# Substitutions in a nanobody directed at a Devosia DUF2188 protein

Target, a DUF2188 domain-containing protein from Devosia (possibly a single domain of it): MKTCWFIVIESMGSWWVDCEGKAYGPFEDRDEAQSQARRIAMTYGDGGRRSEVFAPTDQGSHRLIWKGPLPTTSEP

Starting binder, a 118-residue nanobody (VHH): QVKLEESGGGLVQAGGSLRLSCAASGRPFSRLDLGWFRQTPGKERELVAAISADDGDTHYADSVKGRFTISRDNAKSTVYLQMNSLKPEDTAVYYCAAADREVGRLYWGPGTQVTVSS

Co-folded model of the target and the binder:
Amino acid sequence: MKTCWFIVIESMGSWWVDCEGKAYGPFEDRDEAQSQARRIAMTYGDGGRRSEVFAPTDQGSHRLIWKGPLPTTSEP
Amino acid sequence: QVKLEESGGGLVQAGGSLRLSCAASGRPFSRLDLGWFRQTPGKERELVAAISADDGDTHYADSVKGRFTISRDNAKSTVYLQMNSLKPEDTAVYYCAAADREVGRLYWGPGTQVTVSS
């Protein structure tokens, strides 16, 4: 498991970010949810997994809007 | 474009098992990262399980660890979710998802209903 999907989702008039089954939110609009998804994804985990952020398109799919660096082994 | 079609949903009693299938077409299957999400009424869609294209690594939501198994069969262009020890709280519409990093898109299937009765 070398990646972590951050999925920007609209539900019940609010915006959310799902990561590994955990919901972050609510956010009032898509731009805020996308900004927060990137912020959380940049700091997520111990650096052992690459984060990718997907946001919805008008056609029902999601588009990759950000991907983090390839995972590296943390060594002090 | 990736087209996804789920099957295998239905009604099952608590403690039972069910196997979902999702056939993919439109892009080379071996390059796709695959996942299963679920959604209950009044809640946001959540990840259940994912399997990587690169090395077949898997990840599971805490609520299903030890009970559900994701697998893929590249020869059949199909991803599976084996669901064991089902509970009423597993009742949801289950969605197949496929991510193609070459085009930067994540695609969804139309979903299949799973209902677990006590």

The site lay mostly on the target's strands, which presented hydrophobic W5, I7, F54 and L64 alongside polar and charged D18, R49, E52, H62 and R63. Loop residues M1, K2 and E20 also contributed. Numbering is sequential along each chain and follows no antibody scheme, and all substitutions were in the binder. Structures and binding effects were computed, not measured, and may be mistaken.

## CDR3, CDR1 and the hydrophobic face

In trial 1, the affinity of the D57N+L106P+Y107K variant was estimated to be far below that of the starting design. No reliable pose emerged. Originally, binder D57 in CDR2 hydrogen-bonded to the backbone of target M1, and Y107 in CDR3 grazed target S61. Binder L106 packed against target W5 and F54 and shared a backbone hydrogen bond with H62. Proline lacks an amide hydrogen and could have disturbed that pairing, although it was not tested alone.

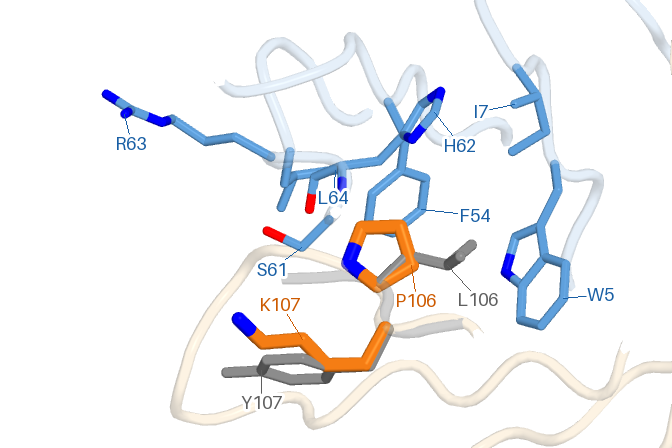
L106P and Y107K laid onto the earlier pose near target W5, F54 and H62, with old side chains gray, new ones orange and target residues blue. In every panel, a dashed line is a polar contact in that particular model; the text goes by what most predictions agree on, which may be fewer bonds.

In trial 2, G104A+L106E+Y107N sharply lowered predicted affinity. The complex again could not be modelled with confidence. Binder G104 had paired its backbone with target L64, but the likelier problem was glutamate at 106, since burying a charge against aromatic rings is costly.

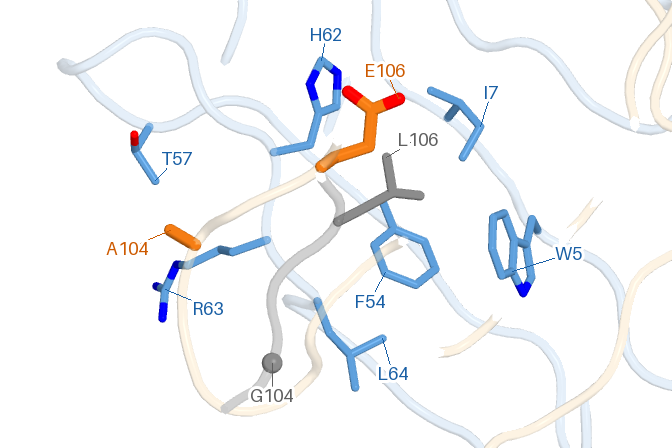
L106E and G104A near target W5, F54, H62 and L64.

Trial 3 assessed R105L, whose modelled binding was on par with the starting design's. Binder R105 had packed against target R63 despite their like charges. Leucine kept the packing without the repulsion, so removing that charge apparently offered little by itself.

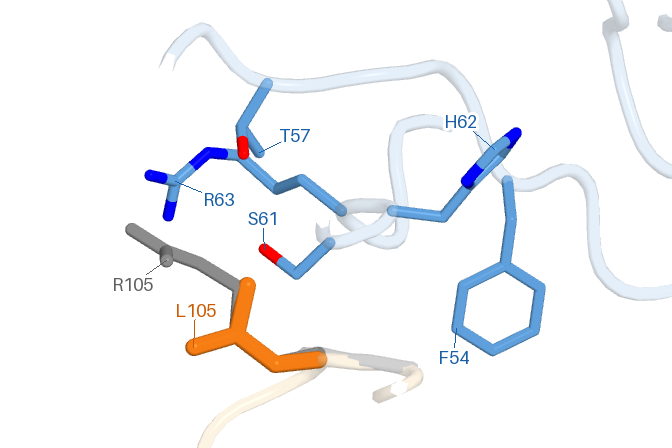
R105L beside target H62 and R63.

Trial 4 introduced L34K in CDR1, with no net effect on predicted binding. Both side chains lay at the margin of target W5, which may explain why even a charge was tolerated.

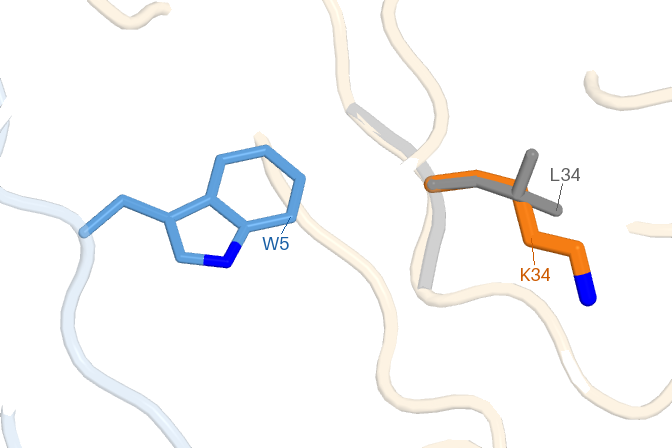
L34K near target W5.

With L106Q in trial 5, the nanobody was predicted to be a much weaker binder. No dependable pose was found. This substitution isolated position 106: glutamine is uncharged and can form the same backbone bonds as leucine, so the result suggested that target W5 and F54 needed a hydrophobic partner. That reading also fitted the glutamate variant, and proline would lack leucine's reach.

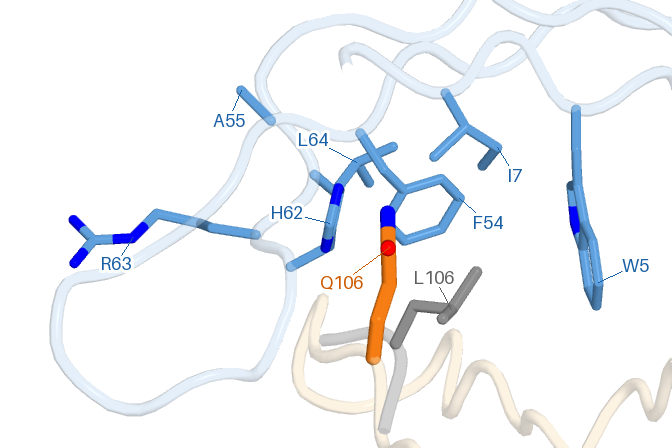
L106Q laid onto the earlier pose near target W5, I7 and F54.

In trial 6, the affinity of D33W+T58F was estimated to be far below that of the starting design. Its placement on the target was uncertain. Binder D33 in CDR1 had packed on target W5 near the like-charged E52, while T58 in CDR2 only brushed target M1. Tryptophan removed the repulsion but may have been too bulky, and the phenylalanine could also have contributed.

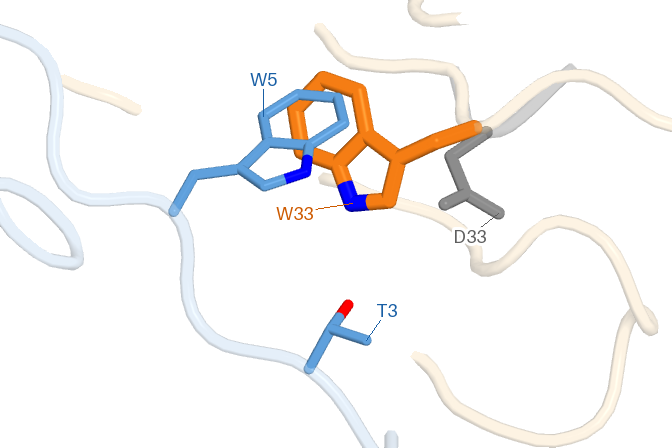
D33W laid onto the earlier pose near target T3 and W5.

## CDR2 and the CDR3 backbone pairing

In trial 7, S52G in CDR2 raised predicted affinity, and this variant became the best design so far. Neither residue made a persistent contact with the target, so contacts did not explain the gain. Glycine may have given the loop more room or flexibility.

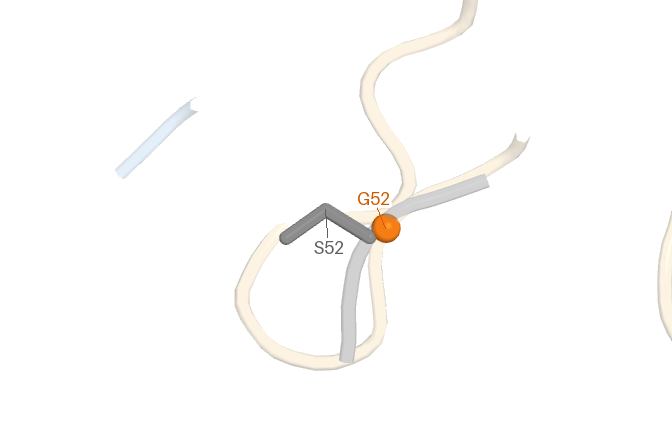
S52G, with no target residue close enough to be drawn.

Trial 8 assessed G104D, whose modelled binding matched that of the best design so far. Aspartate retained the backbone hydrogen bond with target L64 and added packing against it. Binder R101 also gained a hydrogen bond to target T3 and a salt bridge with E52. These additions brought no clear benefit, and the substitution was not kept.

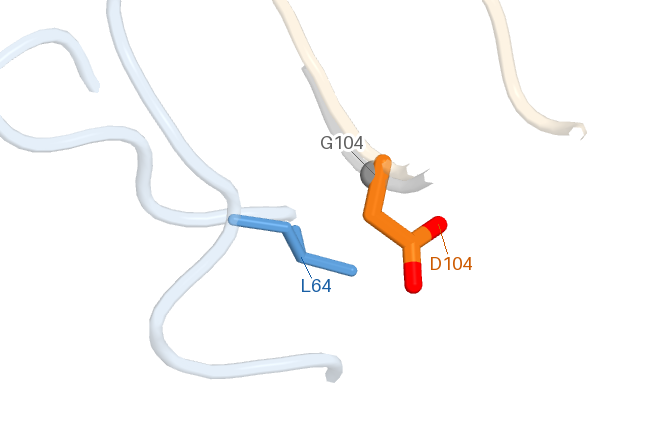
G104D beside target L64.

Trial 9 introduced T58N+G104D+R105T, and a large enhancement of predicted binding followed. All three were carried forward. Binder D104 again packed on target L64, N58 came within light contact of M1, and T105 exchanged arginine's packing on R63 for glancing contacts with F54, S61 and H62. Binder D54 gained packing on target M1 and hydrogen bonds to the M1 and K2 backbone, while Y107 stopped packing on S61. A less positive CDR3 may have suited the surroundings of target R63. However, G104D alone had been neutral, as had R105L earlier, so no single substitution could be credited.

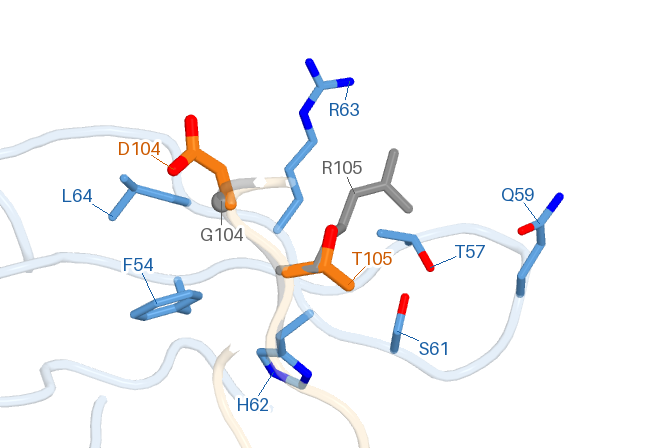
G104D and R105T near target F54, H62, R63 and L64.

## CDR2, CDR1 and the target's N-terminus

With D57N in trial 10, the nanobody was predicted to be a weaker binder than the best design so far. Position 57 kept its backbone hydrogen bond with target M1, and binder H59 gained packing on target R49, but binder D54 lost its hold on M1 and K2. Because asparagine resembles aspartate in shape, the negative charge probably mattered near the target's positively charged N-terminus.

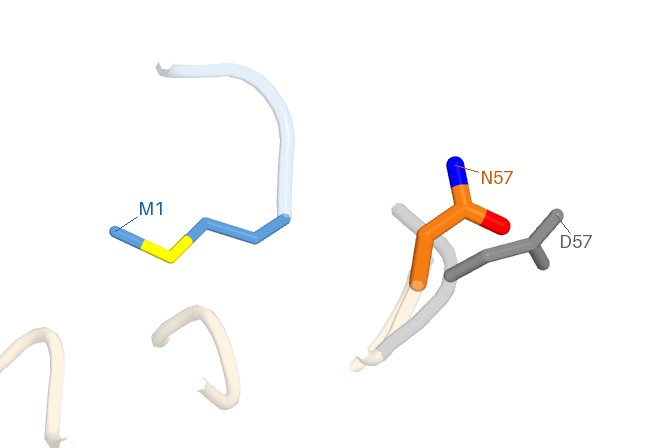
D57N beside target M1.

In trial 11, the affinity of D33P+G35Q was estimated to be far below that of the best design so far. No trustworthy pose was obtained. Binder D33 had packed on target M1 and W5, and G35 lay at the edge of W5. Proline could have distorted CDR1, or glutamine could have crowded the space left by glycine.

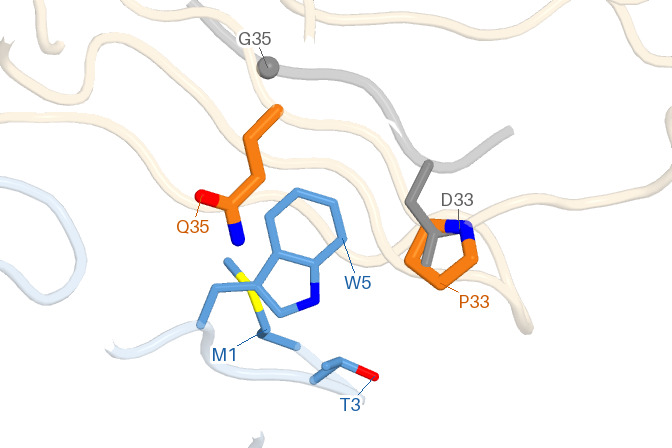
D33P and G35Q near target M1, T3 and W5.

In trial 12, D33Y+G35L+D55Y greatly lowered predicted affinity. The pose was again unresolved. Larger side chains replaced both CDR1 residues beside target W5, and tyrosine could not reproduce the salt bridge from binder D55 to target K2. Every variant altering D33 had fared poorly, but each carried other substitutions, so its role remained an inference.

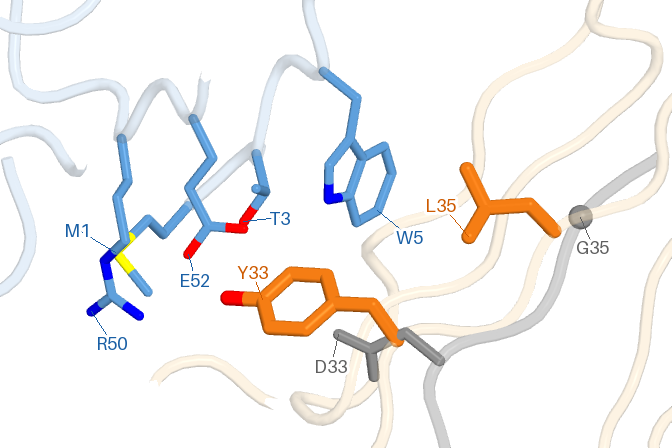
D33Y and G35L near target M1, W5 and E52.

Trial 13 assessed H59Q in CDR2, whose modelled binding was level with that of the best design so far. Histidine had packed on and hydrogen-bonded to target E20. Glutamine instead packed on target M1 and R49 and hydrogen-bonded to R49, apparently an even exchange of polar partners.

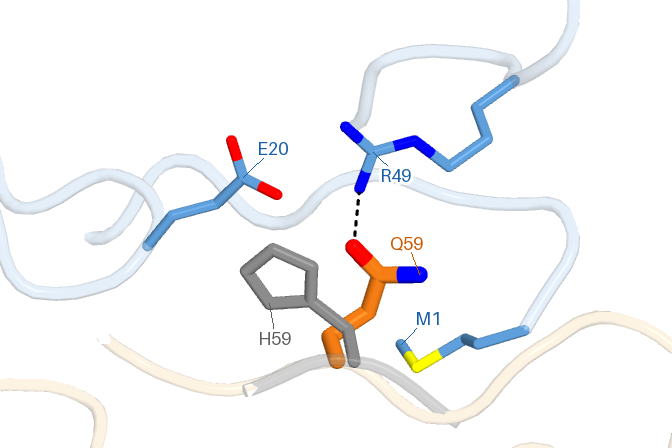
H59Q among target M1, E20 and R49.

Trial 14 introduced G52D, which impaired predicted binding. Glycine had scarcely reached target M1, whereas aspartate packed on it and formed a backbone-directed hydrogen bond and a salt bridge with K2. Binder D57 also gained contacts with M1, but D54 lost its contacts with M1 and K2. Together with S52G, this suggested that the loop worked best without a side chain at 52, even one making attractive contacts.

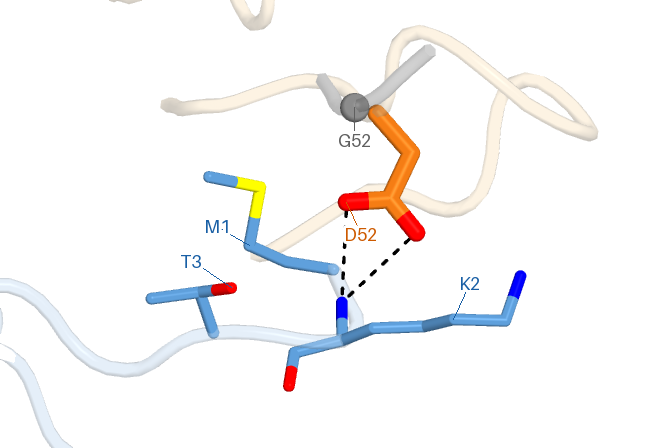
G52D beside target M1, K2 and T3.

## Both ends of the interface

With I51E+H59Q+T105H in trial 15, the nanobody was predicted to bind much like the best design so far. Position 51 in CDR2 remained peripheral to target M1, Q59 again traded target E20 for R49, and H105 packed on target R63. Binder Y107 regained packing on target S61, while D54 lost its hydrogen bond to M1. The substitutions were either individually mild or offset one another.

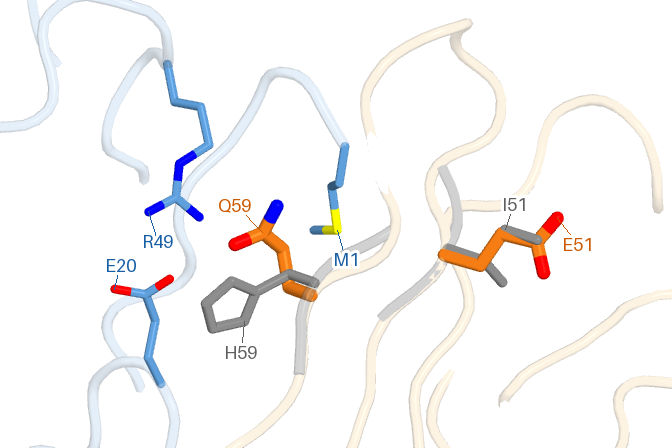
H59Q and I51E near target M1, E20 and R49.

In trial 16, the affinity of L34N+Y107K was estimated to be lower than that of the best design so far. Binder N34 stayed at the fringe of target W5, and K107 packed on target S61, which tyrosine had only skimmed. Binder D54, however, lost its contacts with target M1 and K2. The local contacts did not explain the decline, and an indirect shift of the loops was possible.

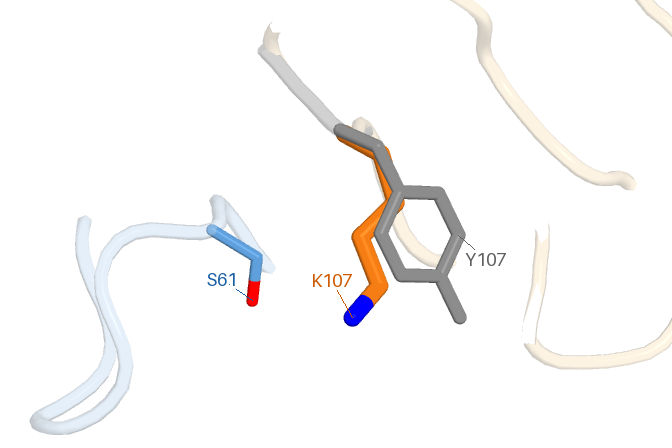
Y107K beside target S61.

In trial 17, H59N+A99L raised predicted affinity, and both substitutions were carried forward. Binder N59 gave up target E20 for hydrogen bonds to R49 and the T3 backbone. In CDR3, A99 had packed on target W5, and the larger leucine reached F54 as well. Framework residue W108 gained packing on target S61. Fuller coverage of the aromatic patch and a shorter polar side chain at 59 were both plausible causes. The gain came despite binder D54 losing target M1 and D55 losing its salt bridge with K2, so those contacts appeared dispensable here.

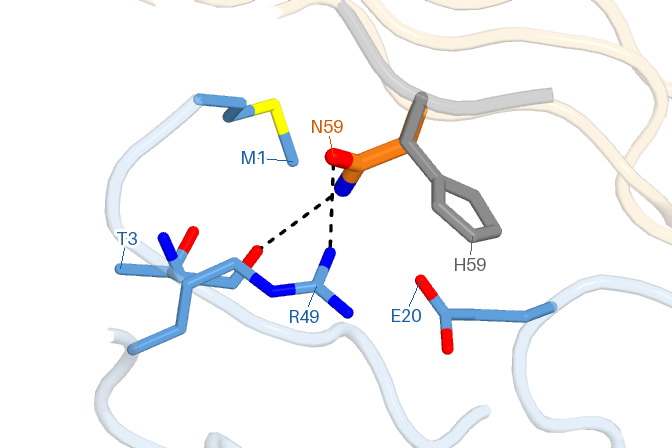
H59N among target M1, T3, E20 and R49.

Trial 18 assessed G52A+N58T+T105I, whose modelled binding was weaker than that of the best design so far. Positions 52 and 58 lost their light contact with target M1, and I105 packed on target R63, which threonine had merely brushed. Binder A50 lost its packing on M1, D57 its backbone pairing with M1, and N59 its bond to T3. New contacts from binder D54, D57 and N59 to target M1, K2 and E20, respectively, evidently did not compensate. The result fitted a preference for glycine at 52 without isolating it.

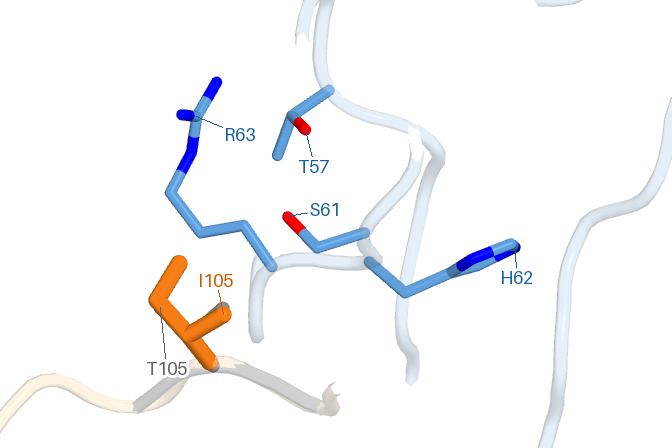
T105I near target S61, H62 and R63.

Trial 19 introduced R101L+D104N, and a severe impairment of predicted binding followed. Binder R101 had formed a salt bridge with target E52, which leucine hardly reached. N104 preserved both the backbone bond and the packing with target L64. Binder L106 gained packing on target F54, while N59 lost its bond to T3. The missing salt bridge was the likeliest cause, although the charge lost at 104 may also have mattered.

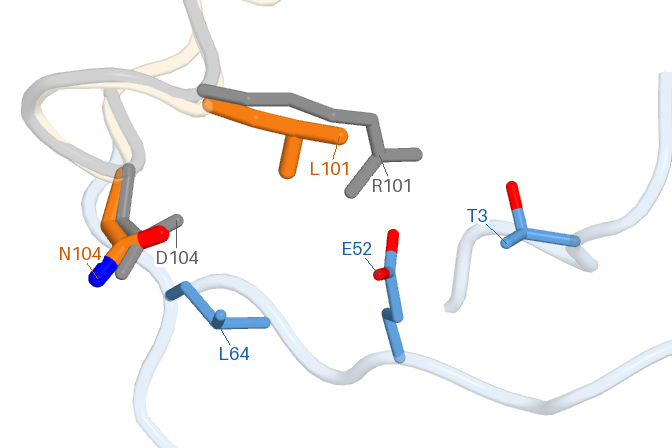
D104N and R101L near target T3, E52 and L64.

## The final design and the target's preferences

The best design overall came from trial 17 and carried S52G+T58N+H59N+A99L+G104D+R105T. It had a confidently modelled interface and was predicted to bind far more strongly than the starting design.

Final sequence: QVKLEESGGGLVQAGGSLRLSCAASGRPFSRLDLGWFRQTPGKERELVAAIGADDGDNNYADSVKGRFTISRDNAKSTVYLQMNSLKPEDTAVYYCAALDREVDTLYWGPGTQVTVSS

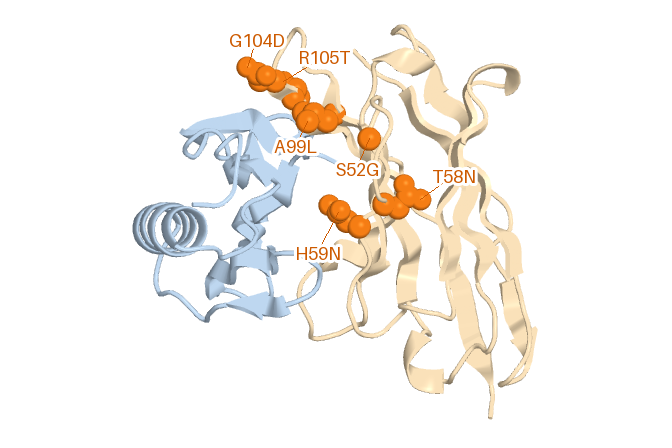
The final complex, with the target pale blue, the binder pale orange and side chains that differ from the start as orange spheres.

The predictions favored hydrophobic coverage of target W5, I7 and F54, supplied by binder L106, L99 and framework F37, with the most direct evidence for L106. They also favored a CDR3 whose backbone paired with target H62 and L64 through positions 106 and 104, supported by W108 against H62, and a positive side chain at 101 facing target E52. Near the target's N-terminus, the preferred CDR2 had glycine at 52, aspartate at 57 and a polar residue at 59, with asparagine reaching target T3 and R49 in the best design.

The predictions argued against a polar residue at binder position 106, a side chain at 52 and loss of the charge at 57. On evidence from combined substitutions only, they also disfavored proline or bulky rings at 33, larger residues at 35 and removal of R101. Additional contacts alone were a poor guide, since several variants gained them with no improvement in predicted binding.